# An antibody Fv against a YD repeat protein

The binder covered a surface made mostly of β-strands on a YD repeat protein from Leptotrichiaceae (the sequence may be a single domain of it). VH lay over a patch rich in aromatic and aliphatic side chains, while VL met a more polar stretch around a loop between strands. All structures and binding changes here were computed, not measured, with each variant judged by its predicted interface.

Target sequence: MSEYLSDKPKKLIIKDKNGNIKNYQEFEHNNNGDPIYYKKVENERTTVELTYEYEYDEIGRKKVTKIADLITDNITIMEYEY

Starting Fv: VH: QVQLQESGPGLVAPSQSLSITCTVSGFSLSLFDVNWVRQPPGKGLEWLGMIGPFDYKGYNSALKSRLSISKDNSKSQVFLKMNSLHTDDTARYYCARDQNAALDYWGQGTTLTVSS VL: DIVLTQSPASLSASVGETVTITCRASGNIDDYLAWYQQKQGKSPQLLVYYADDLEDGVPSRFSGSGSGTQYSLKINSLQPDDFGSYYCQHNYTPPFTFGGGTKLEIK

Numbering runs sequentially along each chain and follows no antibody scheme. Binder residues carry the label VH or VL, and all others belong to the target.

## The VL loops at E42 and R45

The first design, VL Y32L + Y92W, came out ahead of the starting Fv in the prediction. In CDR-L1, VL Y32 had hydrogen-bonded to the E42 backbone and lain against E42, N43, R45 and T47, whereas the leucine kept only the packing on E42. In CDR-L3, the tryptophan retained the tyrosine's contact with R45 and also reached T47, and nearby VL Y49 and Y50 gained hydrogen bonds to K22. The broader ring and smaller neighbour may have let VL settle more comfortably, though neither swap was tested alone. This became the parent sequence.

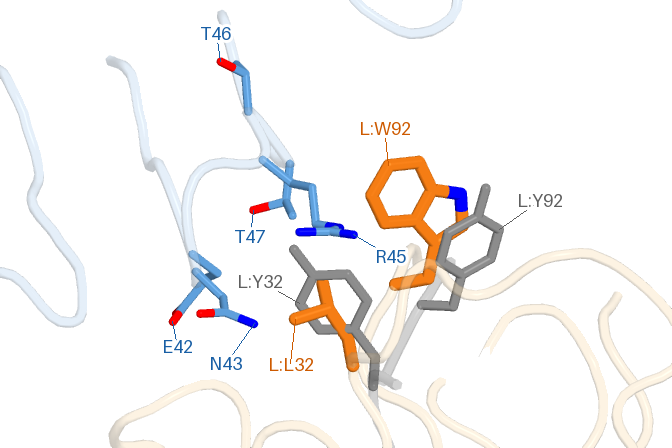
VL Y32L + Y92W beside target E42, N43, R45, T46 and T47, with old side chains in gray, new ones in orange and target residues in blue. These views use one predicted model apiece and draw its polar contacts as dashes; the text goes by what most predictions agree on, which may be fewer bonds.

## CDR-H1 and CDR-H2 on the strands

The predicted effect of VH L31T + Y56N was strongly negative. VH L31 had rested against L12 and F27, with its backbone hydrogen-bonded to Q25, and VH Y56 had covered V48 and L50. Both swaps put smaller, polar groups against hydrophobic surface, a likely cost, but the model could not place this variant reliably enough to show new contacts.

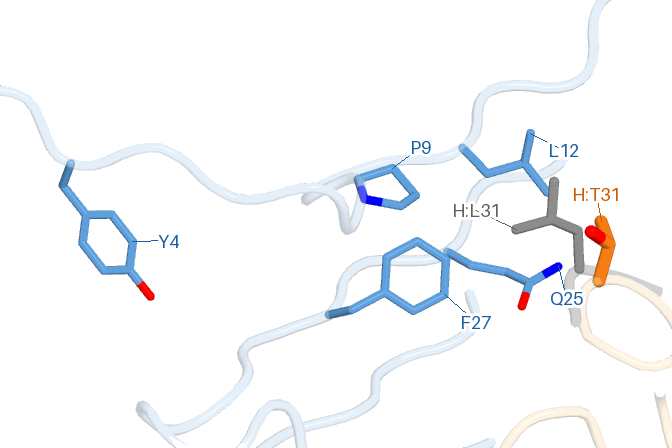
VH L31T with target Y4, P9, L12, Q25 and F27.

VH D33W + VL T93A was disfavored by the calculation. The tryptophan traded a salt bridge with K40 for a hydrogen bond to Y38 and packing against Y38, K40 and V48, while the alanine gave up a marginal contact with T47. Elsewhere VH Y56 gained a hydrogen bond to D69, but VH L31 lost L12, VL Y50 lost its packing on E42, and VL W92 lost T47. The bulky ring may have made its own contacts at the expense of the wider fit, although the alanine could have contributed. The parent sequence was kept.

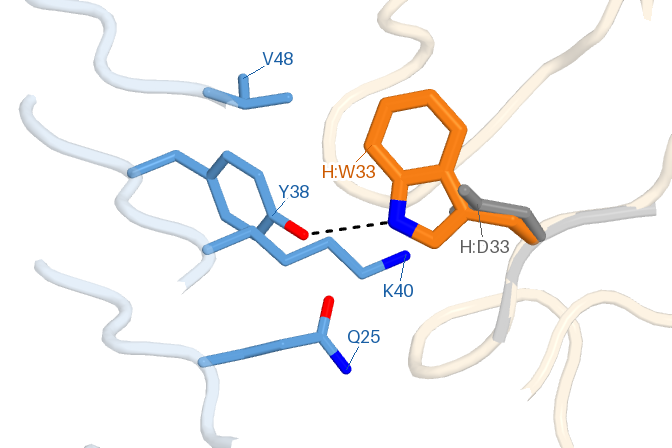
VH D33W among target Q25, Y38, K40 and V48.

## VL positions behind the contact surface

With VL E55A + N91Q, the prediction was essentially unchanged. Neither position, in CDR-L2 and CDR-L3 respectively, touched the target consistently before or after. A salt bridge appeared between VL D53 and K22 without evident benefit, and the swaps were not carried forward.

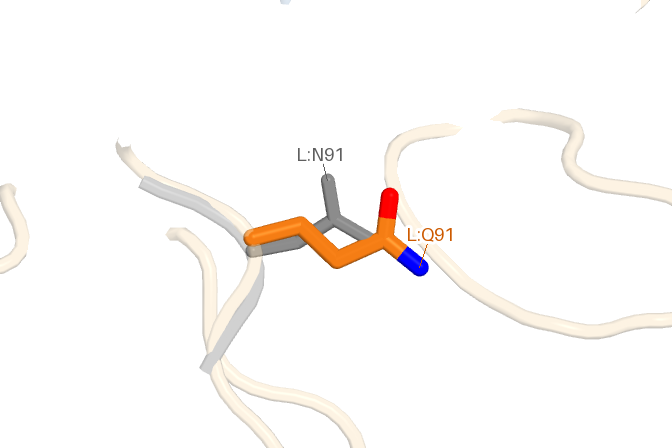
VL N91Q, with no target residue near enough to be drawn.

## CDR-H3 at N23

VH N100G fell far behind the parent sequence in the prediction. The asparagine had hydrogen-bonded to N23, and with glycine no dependable binding pose emerged. Glycine removes the amide and makes a backbone more flexible, so the cause could have been the lost bond, a looser CDR-H3, or both.

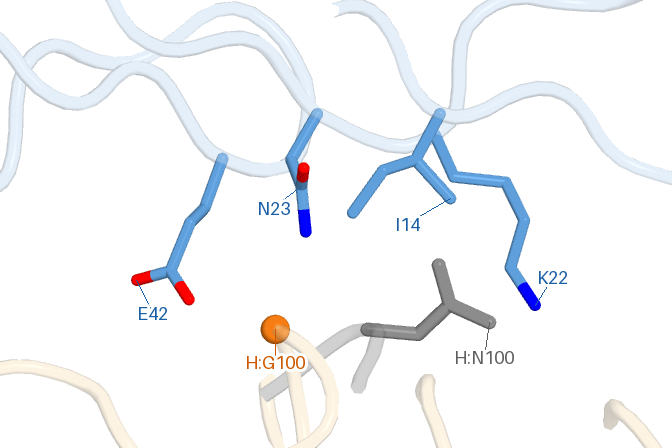
VH N100G near target I14, K22, N23 and E42.

## CDR-H1 at L12 and F27

VH S30T + L31N was expected to be a much weaker binder. VH S30 had only grazed F27, whereas VH L31 had packed against both L12 and F27. The new complex was too uncertain to inspect. Asparagine is close to leucine in shape but polar, which made it the likelier culprit, though the pair could not prove that.

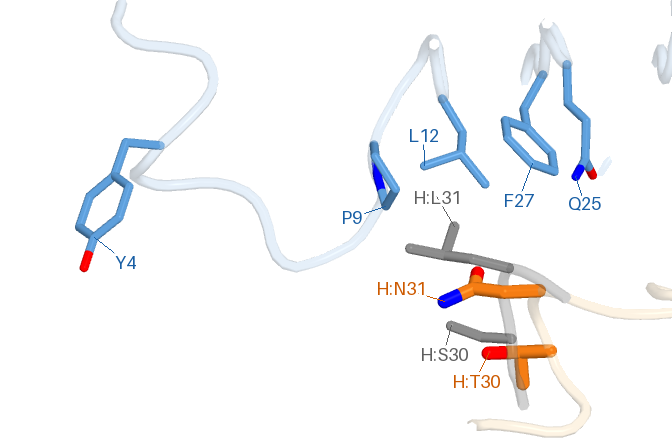
VH S30T + L31N facing target Y4, P9, L12, Q25 and F27.

VH L31I, on its own, was strongly disfavored by the calculation. Isoleucine kept the contact with L12 and the backbone bond to Q25 but no longer reached F27. In CDR-H2, VH P53 also lost F27, and VH F54 lost H29. Hydrophobicity alone was apparently insufficient: branching at the β-carbon probably fitted this site less well than leucine's more distant fork.

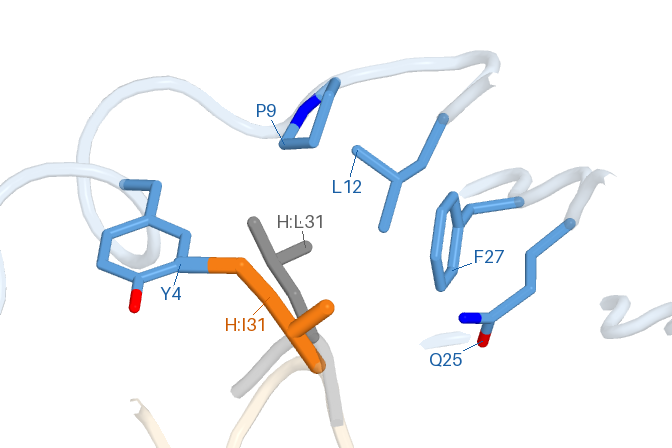
VH L31I against target Y4, P9, L12, Q25 and F27.

For VH L31G, the predicted effect was large and negative. The backbone bond to Q25 survived, but the packing on L12 and F27 went with the side chain. The same CDR-H2 contacts disappeared as with isoleucine, and VL Y49 lost its hydrogen bond to K22, which formed a salt bridge with VL D53. The repeated losses suggested that leucine helped seat the neighbouring loop as well as its own. VH L31 stayed in the parent sequence.

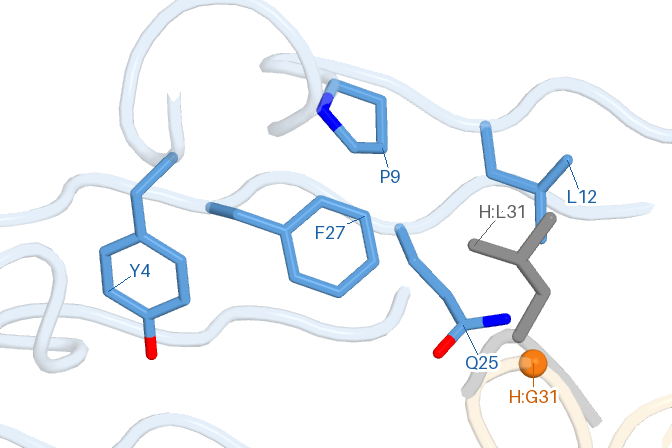
VH L31G with target Y4, P9, L12, Q25 and F27.

## Around K22 and the aromatic patch

The framework swap VL Y49L came out far behind in the prediction. The tyrosine had both packed against K22 and hydrogen-bonded to it, and the leucine variant could not be positioned with confidence. A tyrosine can offer its ring to a lysine's aliphatic stem and its hydroxyl to a polar group, and leucine presumably could not replace that combination.

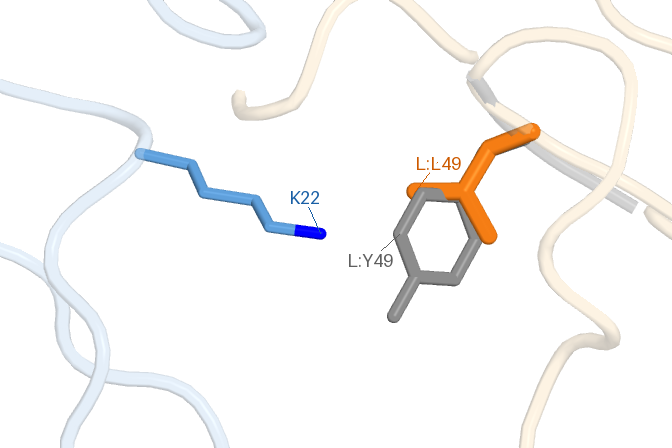
VL Y49L next to target K22.

The calculation strongly disfavored VH P53V + VL Y50G. VH P53 had sat against the rings of F27 and Y38. VL Y50 had packed on K22, E42 and N43 while hydrogen-bonding to N23, E42 and the K22 backbone. No trustworthy pose remained. Removing so well connected a tyrosine was plausibly costly, but replacing the proline could also have reshaped CDR-H2, and the two effects could not be separated.

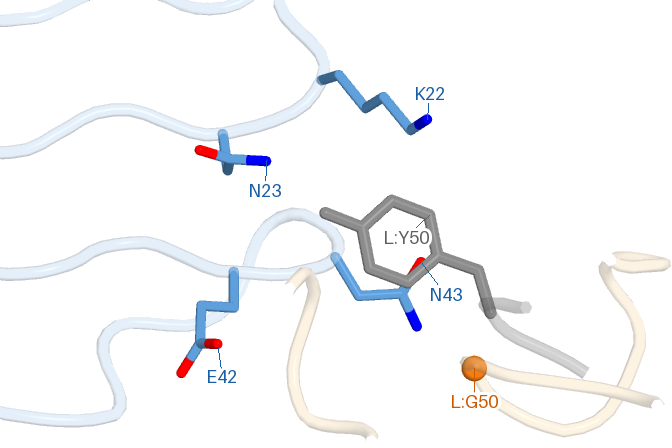
VL Y50G among target K22, N23, E42 and N43.

## CDR-L1 and CDR-L3 along R45 to T47

VL D30E + T93R was expected to be a stronger binder. The glutamate kept the aspartate's packing and backbone hydrogen bond with R45 and added a salt bridge to it. Where the threonine had only brushed T47, the arginine hydrogen-bonded to its backbone and reached I71. The longer side chains seemed to extend the interface, outweighing some contacts lost by VL L32, Y49 and Y50. Both swaps entered the parent sequence.

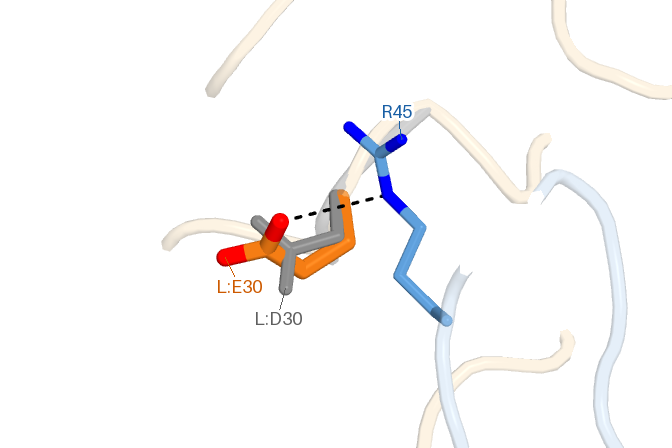
VL D30E beside target R45.

VL L32Y + R93I had a strongly negative predicted effect. The restored tyrosine regained its bond to the E42 backbone and packed on E42, N43 and T47, which the leucine had only skimmed. The isoleucine, however, made no lasting contact, giving up both T47 and I71. VL D31 also lost a salt bridge with R45, and VL Y50 lost its bond to the K22 backbone and its packing on E42. Crowding by the tyrosine, loss of the arginine, or both could explain the result.

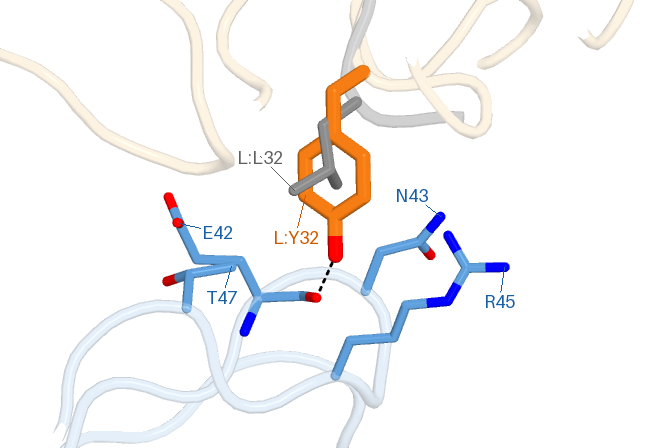
VL L32Y with target E42, N43, R45 and T47.

VL I29V + E30D came out level with the parent sequence in the prediction and was not adopted. VL position 29 made no stable target contact with either residue, and the aspartate now reproduced all the glutamate's interactions with R45, including the salt bridge. Either acid therefore seemed adequate, which pointed to VL R93 as the likelier source of the earlier gain without isolating it.

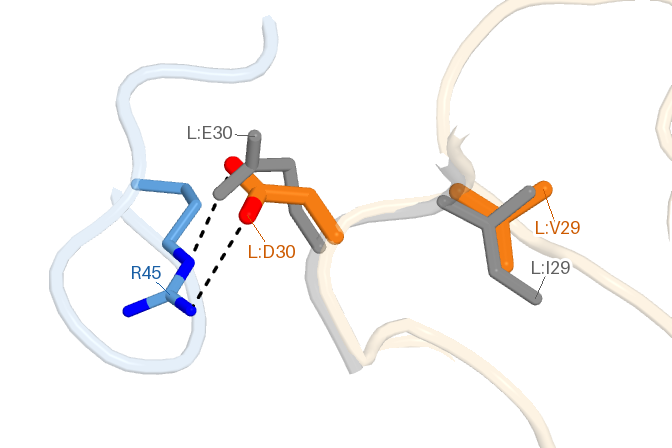
VL I29V + E30D near target R45.

The calculation neither favored nor disfavored VH S30V + VL R93H. The valine dropped the serine's faint contact with F27. The histidine, like the arginine, hydrogen-bonded to the T47 backbone and touched I71, and it also packed on T47. Hydrogen bonding and reach may thus have mattered more here than a full positive charge. The parent sequence kept VH S30 and VL R93.

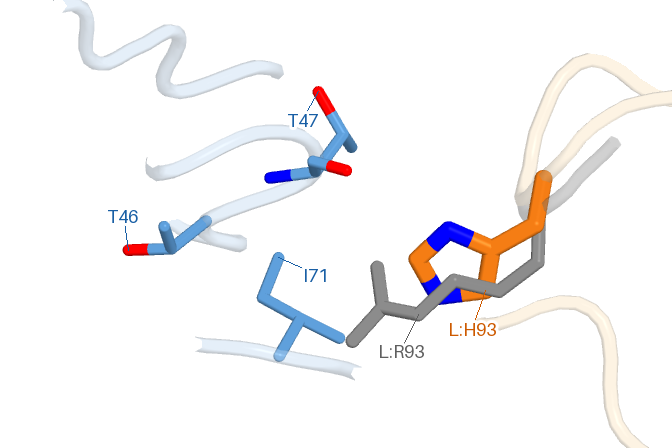
VL R93H with target T46, T47 and I71.

## CDR-H1 opposite K40

VH D33S came out ahead in the prediction and became the parent sequence. The serine gave up the salt bridge with K40 and made no persistent target contact. Across the interface, VL L32 regained its packing on E42, VL Y49 its bond to K22 and VL Y50 its bond to N23, although VL Y50 lost a bond to the N43 backbone. The local contacts did not explain the gain. Burying an aspartate may have cost more than its salt bridge returned, and serine would avoid that cost without tryptophan's bulk.

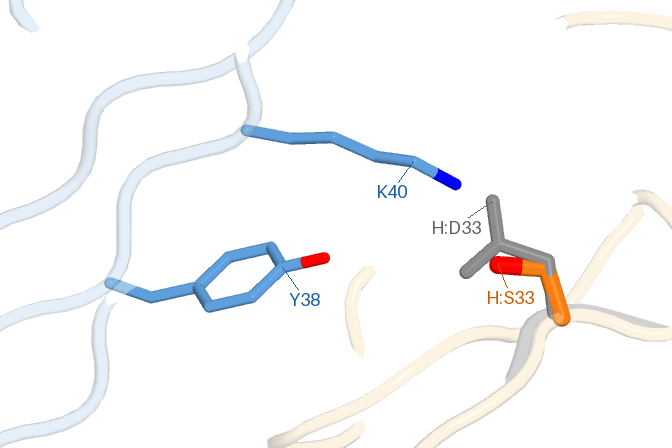
VH D33S opposite target Y38 and K40.

## The assembled interface

The best design overall carried VH D33S and VL D30E + Y32L + Y92W + T93R. It was expected to be a much stronger binder than the starting Fv, with moderate confidence in the modelled interface. In that model K40 paired with VH D98, which also remained close to the like charge of E42, and VL R93 bonded to the backbone of T46 rather than T47.

Final Fv: VH: QVQLQESGPGLVAPSQSLSITCTVSGFSLSLFSVNWVRQPPGKGLEWLGMIGPFDYKGYNSALKSRLSISKDNSKSQVFLKMNSLHTDDTARYYCARDQNAALDYWGQGTTLTVSS VL: DIVLTQSPASLSASVGETVTITCRASGNIEDLLAWYQQKQGKSPQLLVYYADDLEDGVPSRFSGSGSGTQYSLKINSLQPDDFGSYYCQHNWRPPFTFGGGTKLEIK

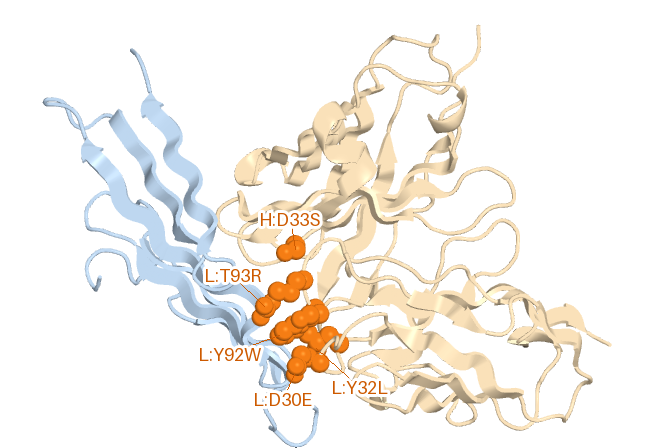
The whole final complex, with the target in pale blue, the binder in pale orange and side chains that differ from the start as orange spheres.

## What the target asks of a binder

On the hydrophobic patch, the predictions favored leucine specifically at VH 31, against F27. VH P53, F54 and Y56 covered the adjoining surface, including Y38, Y52, V48 and L50, although none was tested alone. On the polar side, they favored keeping the amide of VH N100 at N23 and the tyrosine at VL 49 against K22, probably along with VL Y50.

Around R45, the favored combination was either acid at VL 30, leucine at VL 32, tryptophan at VL 92, and arginine or histidine at VL 93 reaching toward I71, though this evidence came from paired swaps. Opposite K40, a small neutral serine at VH 33 was preferred. The predictions argued against bulk at that position, against β-branched or polar replacements for VH L31, and against glycine in place of the contacting side chains tested. Extra contacts at a swapped residue were a poor guide when its neighbours lost theirs.